Scientist: What is the target, and where does the binder sit?

Colleague: It is TsaE, a tRNA threonylcarbamoyladenosine biosynthesis protein from the Parcubacteria group. The site takes in its N-terminal strand, the following helix and its C-terminal strand. A 65-residue minibinder pairs its own strands with the target's and lays its second helix against the target helix. The structures and binding effects here may be plausible, but all are computed, not measured.

Scientist: Here is the target sequence: MKKSTLVSNSPRATRALGSKVAKSILKLPVGKHAVVVSLEGDLGSGKTTFSQGFARGLGVKERVSSPTFVIMKPYKLKTKNYKLFYHIDCYRLKSPKELLELHWKDIVKNPRAIALVEWGNRVQHLLPRDAFHIRFKHAI

And the starting binder, our first baseline: MKVLGNLRIYTPEEMKEFIKNPDGKGATIAYIPLDTPEQREILKFLAKLLAESEEEFFLAIEDVN

A model of the two together, with the target as the first chain:
């Protein structure tokens, strides 16, 4: 097994990291199901800053903030391969059932969707096995 | 350490020491798996983009049993 460790020394660098991860994903051919990225790690570890950059890297022009209370916000994409972006925040979920009630299974079945799931460890069993798990840690 | 533009590539040992005393307050450490061919391909694209970035990044790749 291999793993990578990436360090960014500022919020600006963390946002740029998010954008470049998104742009790298856009280069992938369309697969069998949605591309799911799970962001995991402590509060304040950079997940929200990364998420802002990620959405920008997909070409989302709206201001993006974590959808903590509504759980999920959809965005349309104008890219070649991917047409929908779902920004999901599981921080306040009472149970995984709430995500299922938002039609999560249909989202995952859509190979032209990209889902960014903050606190994805809280719904681990609902994520596809090949979900792209990114763990964040604060260096201090 | 190897340098590719603004991307600095550390050995695992160098990275372990670096994260004890990072250069910036509020540094973010992201652990990204390389278990699948897709994940490895993403890292290849990403490394090139990071090297071309105006921001400085630090990367280490490690084999884990």
């Amino acid at each position: 097994m291999k793993k990578s460790t990436l360090v960014s020394n500022s919020p600006r660098a963390t946002r740029a990291l998010g954008s470049k991860v998104a742009k790298s994903i856009l280069k992938l051919p369309v697969g069998k199901h949605a591309v799911v990225v799970s962001l995991e790690g402590d509060l304040g570890s950079g997940k929200t800053t990364f998420s802002q950059g990620f959405a920008r890297g997909l070409g989302v022009k709206e201001r993006v903030s974590s959808p903590t209370f509504v759980i999920m916000k959809p965005y349309k994409l104008k890219t070649k391969n991917y047409k929908l972006f779902y920004h999901i925040d599981c921080y306040r979920l009472k149970s995984p059932k709430e995500l299922l009630e938002l039609h999560w299974k249909d989202i995952v079945k859509n190979p032209r969707a990209i889902a960014l799931v903050e606190w994805g460890n809280r719904v681990q069993h609902l994520l596809p096995r090949d979900a792209f798990h990114i763990r964040f840690k604060h260096a201090i | 350490m190897k340098v590719l533009g603004n991307l600095r590539i550390y050995t695992p040992e160098e990275m372990k020491e670096f994260i004890k005393n990072p250069d910036g307050k509020g540094a973010t450490i992201a652990y990204i798996p390389l278990d699948t061919p897709e994940q490895r391909e993403i890292l290849k694209f990403l490394a090139k983009l990071l090297a071309e970035s105006e921001e400085e990044f630090f990367l280490a790749i490690e084999d884990v049993n």

Does the binder swap Tyr31Glu improve binding?

Colleague: No, a large regression is predicted. Tyr31 sits in a binder strand, making a backbone hydrogen bond with target Arg135 and resting against target Thr5, Arg135 and Lys137. Glutamate might seem suited to those basic neighbours, but the mutant cannot be placed reliably on the target. The ring's packing probably offers something that charge cannot replace.

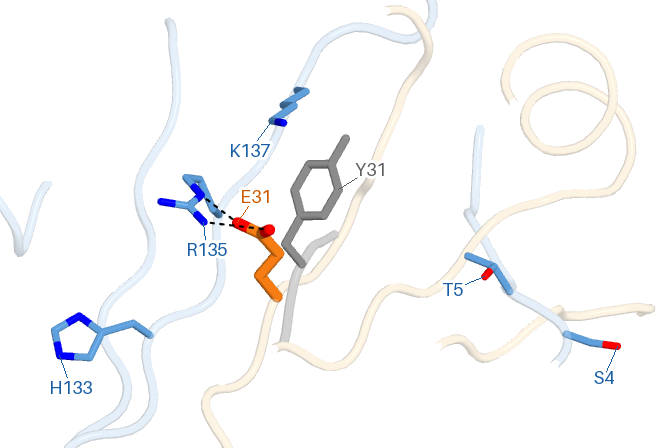
Tyr31Glu, with the old side chain in gray, the new one in orange, and target residues including Thr5, Arg135 and Lys137 in blue. Only one of the repeated predictions is pictured each time, with dashes for its possible hydrogen bonds; the discussion ignores those that don't recur across predictions.

Scientist: Suppose I claim that Ile42Lys binds better than the baseline. Agree or disagree?

Colleague: Disagree; it is predicted to bind worse. Ile42, in the binder's second helix, touches target Leu28 and Phe132. Lysine keeps only Phe132, and binder Gln39 loses its own contact with that ring. A charged side chain seems a poor match for this hydrophobic patch.

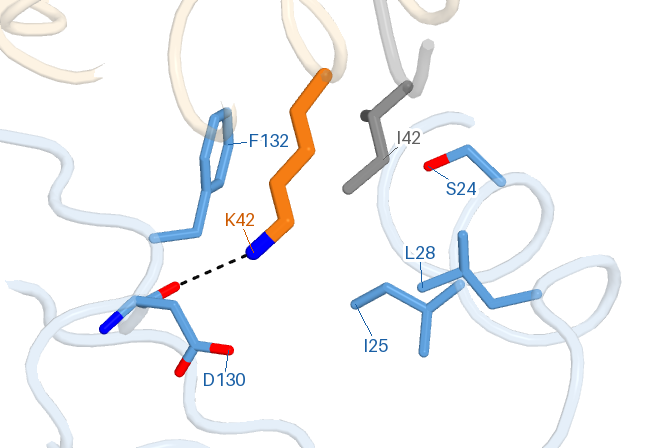
Ile42Lys beside target Ile25, Leu28 and Phe132.

Scientist: Up, down or flat: how does Ala27Asp affect binding?

Colleague: Far down, by prediction. Binder Ala27 pairs through its backbone with target Ala139, and with aspartate no dependable complex emerges. Aspartate is a poor strand former and costly to strip of water, either of which could upset that pairing.

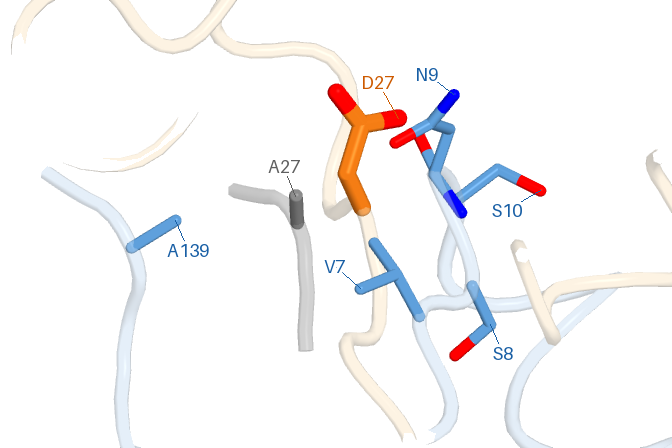
Ala27Asp laid onto the baseline pose, near target Asn9 and Ala139.

Scientist: I'm thinking about Met15Phe. Worth it?

Colleague: Probably not; binding is predicted to fall sharply. Met15, in the binder's first helix, lies against target Thr5 and Val7. Phenylalanine touches the same residues, so the contacts don't explain the drop.

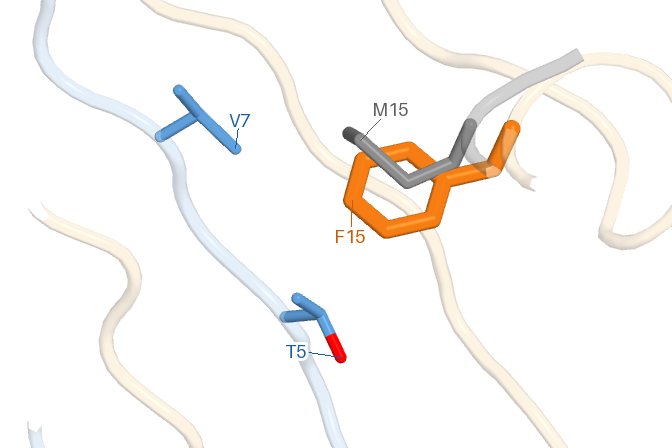
Met15Phe beside target Thr5 and Val7.

Scientist: Is the Ala60Gln mutant a weaker or stronger partner?

Colleague: Much weaker, as modelled. Ala60, in the binder's last strand, shares a backbone hydrogen bond with target Thr5. The mutant has no trustworthy binding arrangement, perhaps because a long side chain lacks room beside the paired strands.

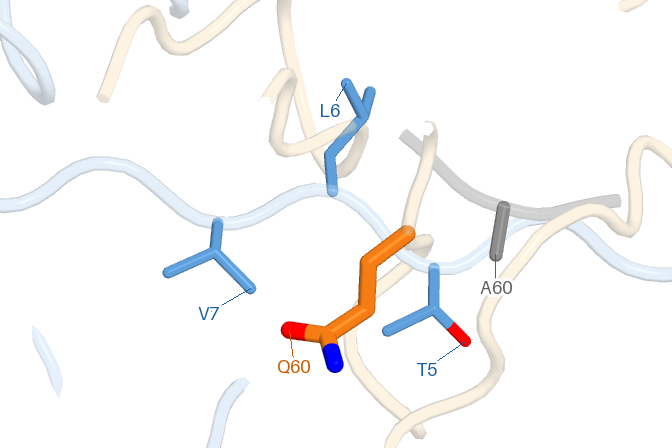
Ala60Gln laid onto the baseline pose, with target Thr5, Leu6 and Val7.

Scientist: Do Gly26Leu, Ala30Gln and Glu55Trp together make an improvement?

Colleague: No, the prediction is a large regression. In the baseline, binder Gly26 grazes target His138. Along the same strand, Ala30 pairs with target Leu6 and nestles against target Phe136, while the binder's loop residue Glu55 forms a salt bridge with target Arg12. The mutant's placement is uncertain. Crowding at position 30 or losing the salt bridge could be responsible, but no single swap can be blamed.

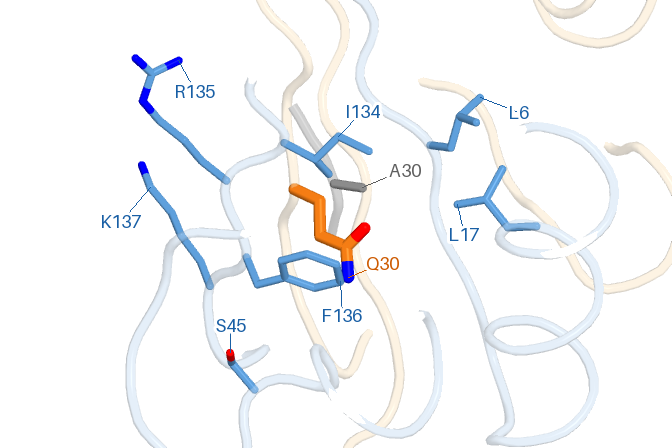
Ala30Gln among target Leu6, Leu17, Ile134 and Phe136.

Scientist: Claim: Phe18Gly makes a better binder. Do you agree?

Colleague: I disagree; computed binding is far worse. Phe18 reaches from the binder's first helix to target Val7, and without it there is no convincing pose. Glycine removes that hydrophobic cover and may also loosen the helix.

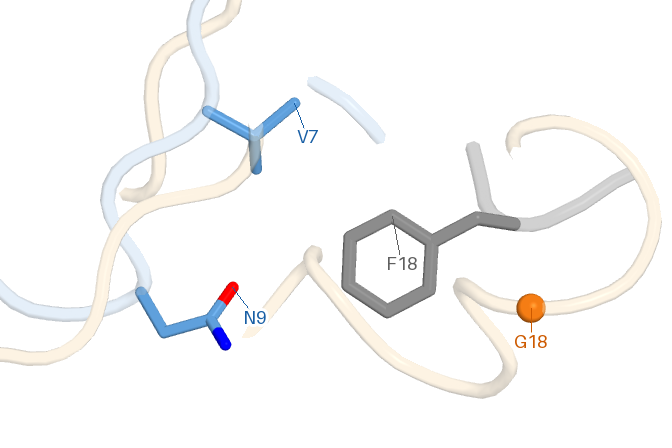
Phe18Gly laid onto the baseline pose, near target Val7 and Asn9.

Scientist: Does Tyr31Ser send binding up, down or leave it flat?

Colleague: Down, in the prediction. Serine keeps the backbone hydrogen bond with target Arg135 but gives up the ring's packing against target Thr5, Arg135 and Lys137. A new salt bridge from binder Glu54 to target Arg12 apparently doesn't compensate. Together with Tyr31Glu, this suggests the ring matters beyond the strand pairing.

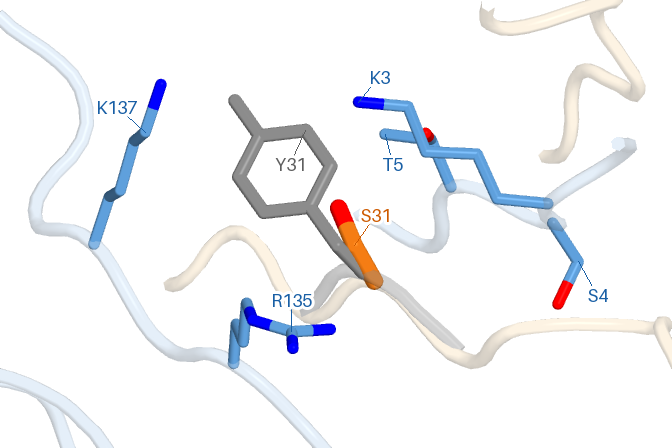
Tyr31Ser beside target Thr5, Arg135 and Lys137.

Scientist: Would Glu38Gln be worth making?

Colleague: Probably, yes. A gain in binding is predicted. Glu38, in the binder's second helix, only brushes target Leu28. Glutamine settles against target Leu28 and Asp130 and hydrogen-bonds to the latter's backbone. Its neighbours engage too: binder Thr36 meets target Asp130, binder Gln39 bonds to the backbone of target Ala131, and binder Glu41 reaches target Leu28. Removing a negative charge near an aspartate plausibly lets this stretch draw closer. This mutant becomes the baseline.

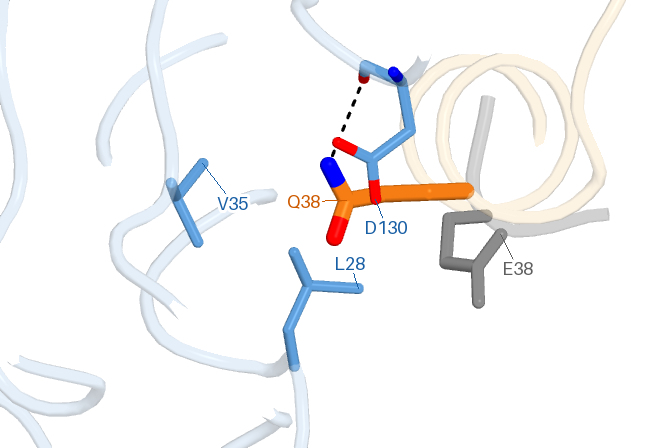
Glu38Gln beside target Leu28, Val35 and Asp130.

Scientist: Does Leu59Tyr give a weaker or stronger partner?

Colleague: A much weaker one, the prediction says. Leu59, in the binder's last strand, contacts target Leu6. Tyrosine keeps that and adds target Ser4, but contacts vanish elsewhere, including binder Ile29 with target Ala139 and binder Gln38 with target Asp130. The larger ring may shift how the whole binder sits.

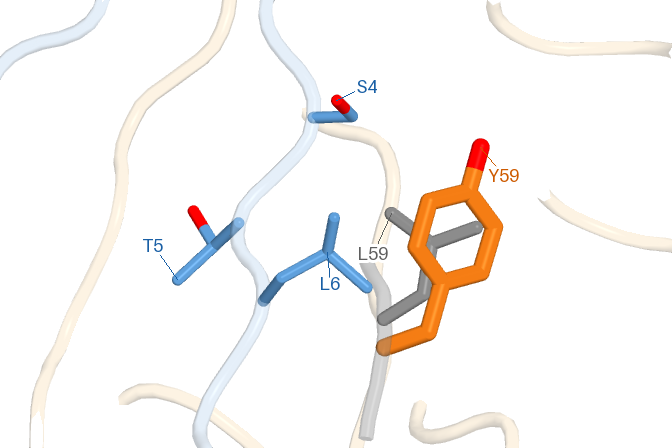
Leu59Tyr beside target Ser4, Thr5 and Leu6.

Scientist: Is Gly26Asn an improvement?

Colleague: No; predicted binding is neither better nor worse. In this baseline, the binder's strand residue Gly26 has no consistent target contact, and asparagine merely skims target Asn9, apparently too lightly to matter. Glycine stays.

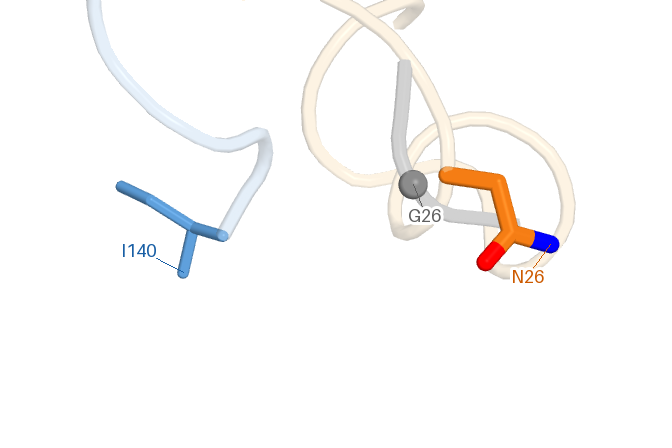
Gly26Asn with target Ile140.

Scientist: Agree or disagree: Gly24Val binds better than the baseline.

Colleague: Agree, it is predicted to bind better. Gly24 sits in a binder loop with no lasting hold on the target, and valine only grazes target Asn9 and Ala139. Nearby, though, binder Gly26 gains a backbone hydrogen bond with target Ala139 and binder Ala27 meets target Asn9, while binder Ile29 loses its packing against target Lys137. Valine is less flexible than glycine and may steady the loop so that the strand pairing extends. The swap joins Glu38Gln in the baseline.

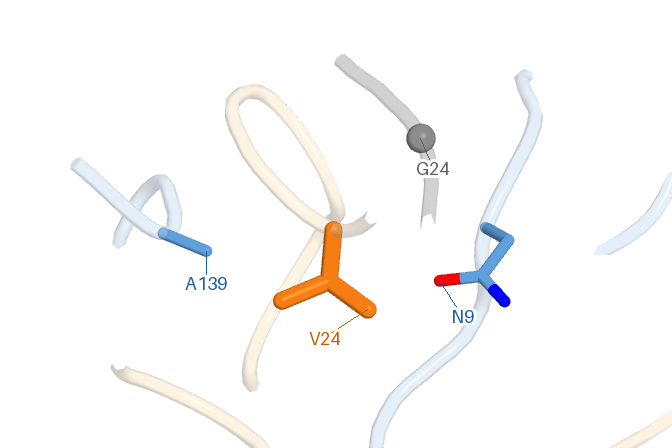
Gly24Val near target Asn9 and Ala139.

Scientist: Up, down or flat for Ala60Ser?

Colleague: Flat, as computed. Serine preserves alanine's backbone hydrogen bond with target Thr5. Set beside the glutamine result, this suggests the position tolerates some polarity if the side chain stays small. The baseline keeps alanine.

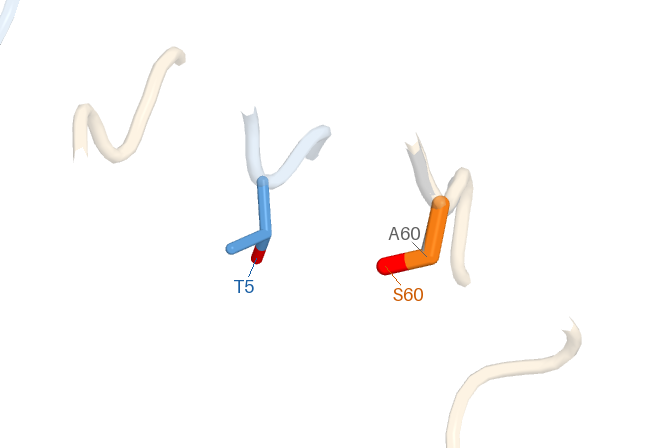
Ala60Ser beside target Thr5.

Scientist: What about Phe18Asn? Worth it?

Colleague: Probably not; a steep fall in binding is expected. Asparagine loses the ring's contact with target Val7 and finds no steady replacement. Distant contacts shift too, with binder Gln38 losing its bond to the backbone of target Asp130. Glycine and asparagine both point to a need for hydrophobic bulk here.

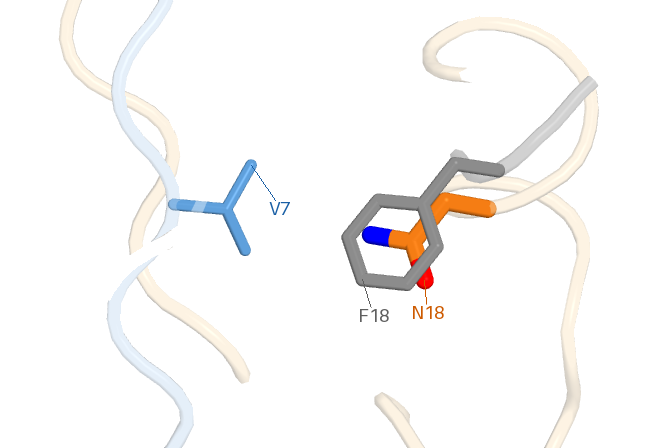
Phe18Asn beside target Val7.

Scientist: With Asn21Ser, Ala27Ser and Phe45Asn together, is the binder a weaker or stronger partner?

Colleague: Stronger, it appears from the prediction. Binder position 21, in a loop, has no stable target contact either way. Ser27 keeps alanine's backbone pairing with target Ala139 and its contact with target Asn9. In the second helix, Asn45 lies against target Ser24 and Lys27 as phenylalanine does, and adds a hydrogen bond to that serine's backbone.

Elsewhere, binder Val24 closes onto target Ala139, binder Thr28 bonds to the backbone of target Ser45, and binder Gln38 bonds to the side chain of target Asp130. The added hydrogen bonds may help, but the credit can't be divided among the swaps. All three enter the baseline.

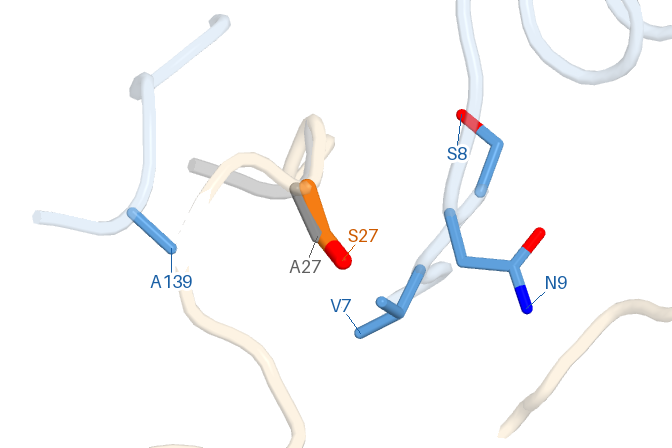
Ala27Ser beside target Ser8, Asn9 and Ala139.

Scientist: Does Gln38Leu improve binding?

Colleague: No; it is modelled as about equal. Leucine retains the packing against target Leu28 and Asp130 but lacks glutamine's hydrogen bonds to the aspartate. So the earlier gain at this position probably owes more to packing and to removing glutamate's charge than to those bonds. Glutamine stays.

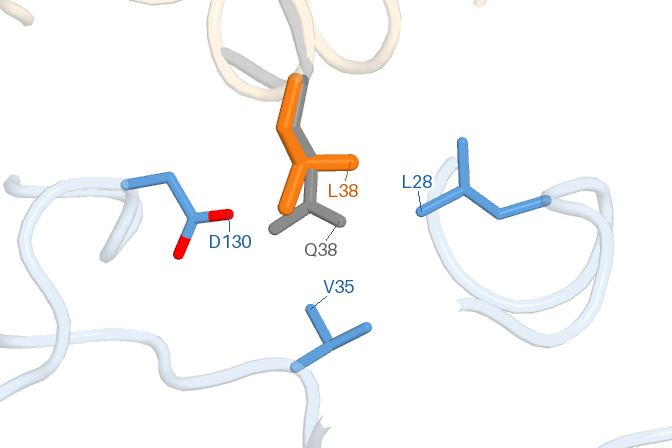
Gln38Leu beside target Leu28, Val35 and Asp130.

Scientist: Which design comes out best overall?

Colleague: The one carrying Asn21Ser, Gly24Val, Ala27Ser, Glu38Gln and Phe45Asn. It is predicted to bind far better than the start, with a confidently modelled interface.

Its sequence is: MKVLGNLRIYTPEEMKEFIKSPDVKGSTIAYIPLDTPQQREILKNLAKLLAESEEEFFLAIEDVN

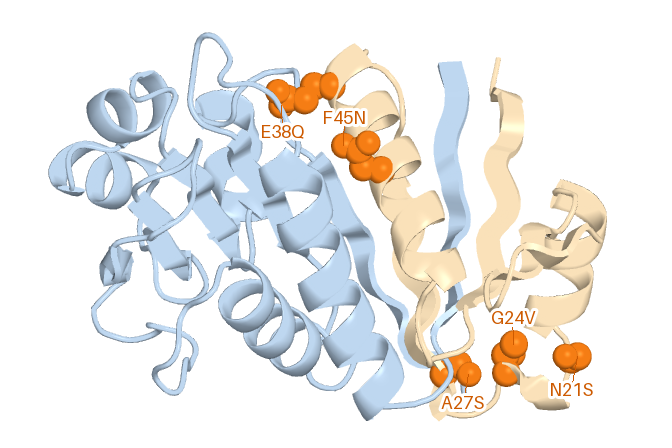
The final complex, with the target in pale blue, the binder in pale orange and side chains that differ from the start as orange spheres.

Scientist: So what does this target want from a binder?

Colleague: The predictions favor backbone pairing with both of its terminal strands, supported by well-fitted side chains. That means keeping binder Tyr31 across target Thr5, Arg135 and Lys137, binder Met15 and Phe18 over target Val7, and binder Leu59 against target Leu6. Binder positions 27 and 60 suit alanine or serine, and valine is favored over glycine in the loop at 24.

Along the binder's second helix, they favor hydrophobic Ile42 against target Leu28 and Phe132, and an uncharged glutamine or leucine at 38, facing target Asp130. Binder Asn45 fits beside target Ser24, though its evidence comes only from a combined mutant. Binder Leu46, Leu50 and Phe57 also cover the target helix, but no swap tests them.

On the binder, the predictions argue against negative charge at 27, 31 or 38, lysine at 42, stripping the rings from 18 or 31, and adding bulk at 15, 59 or 60.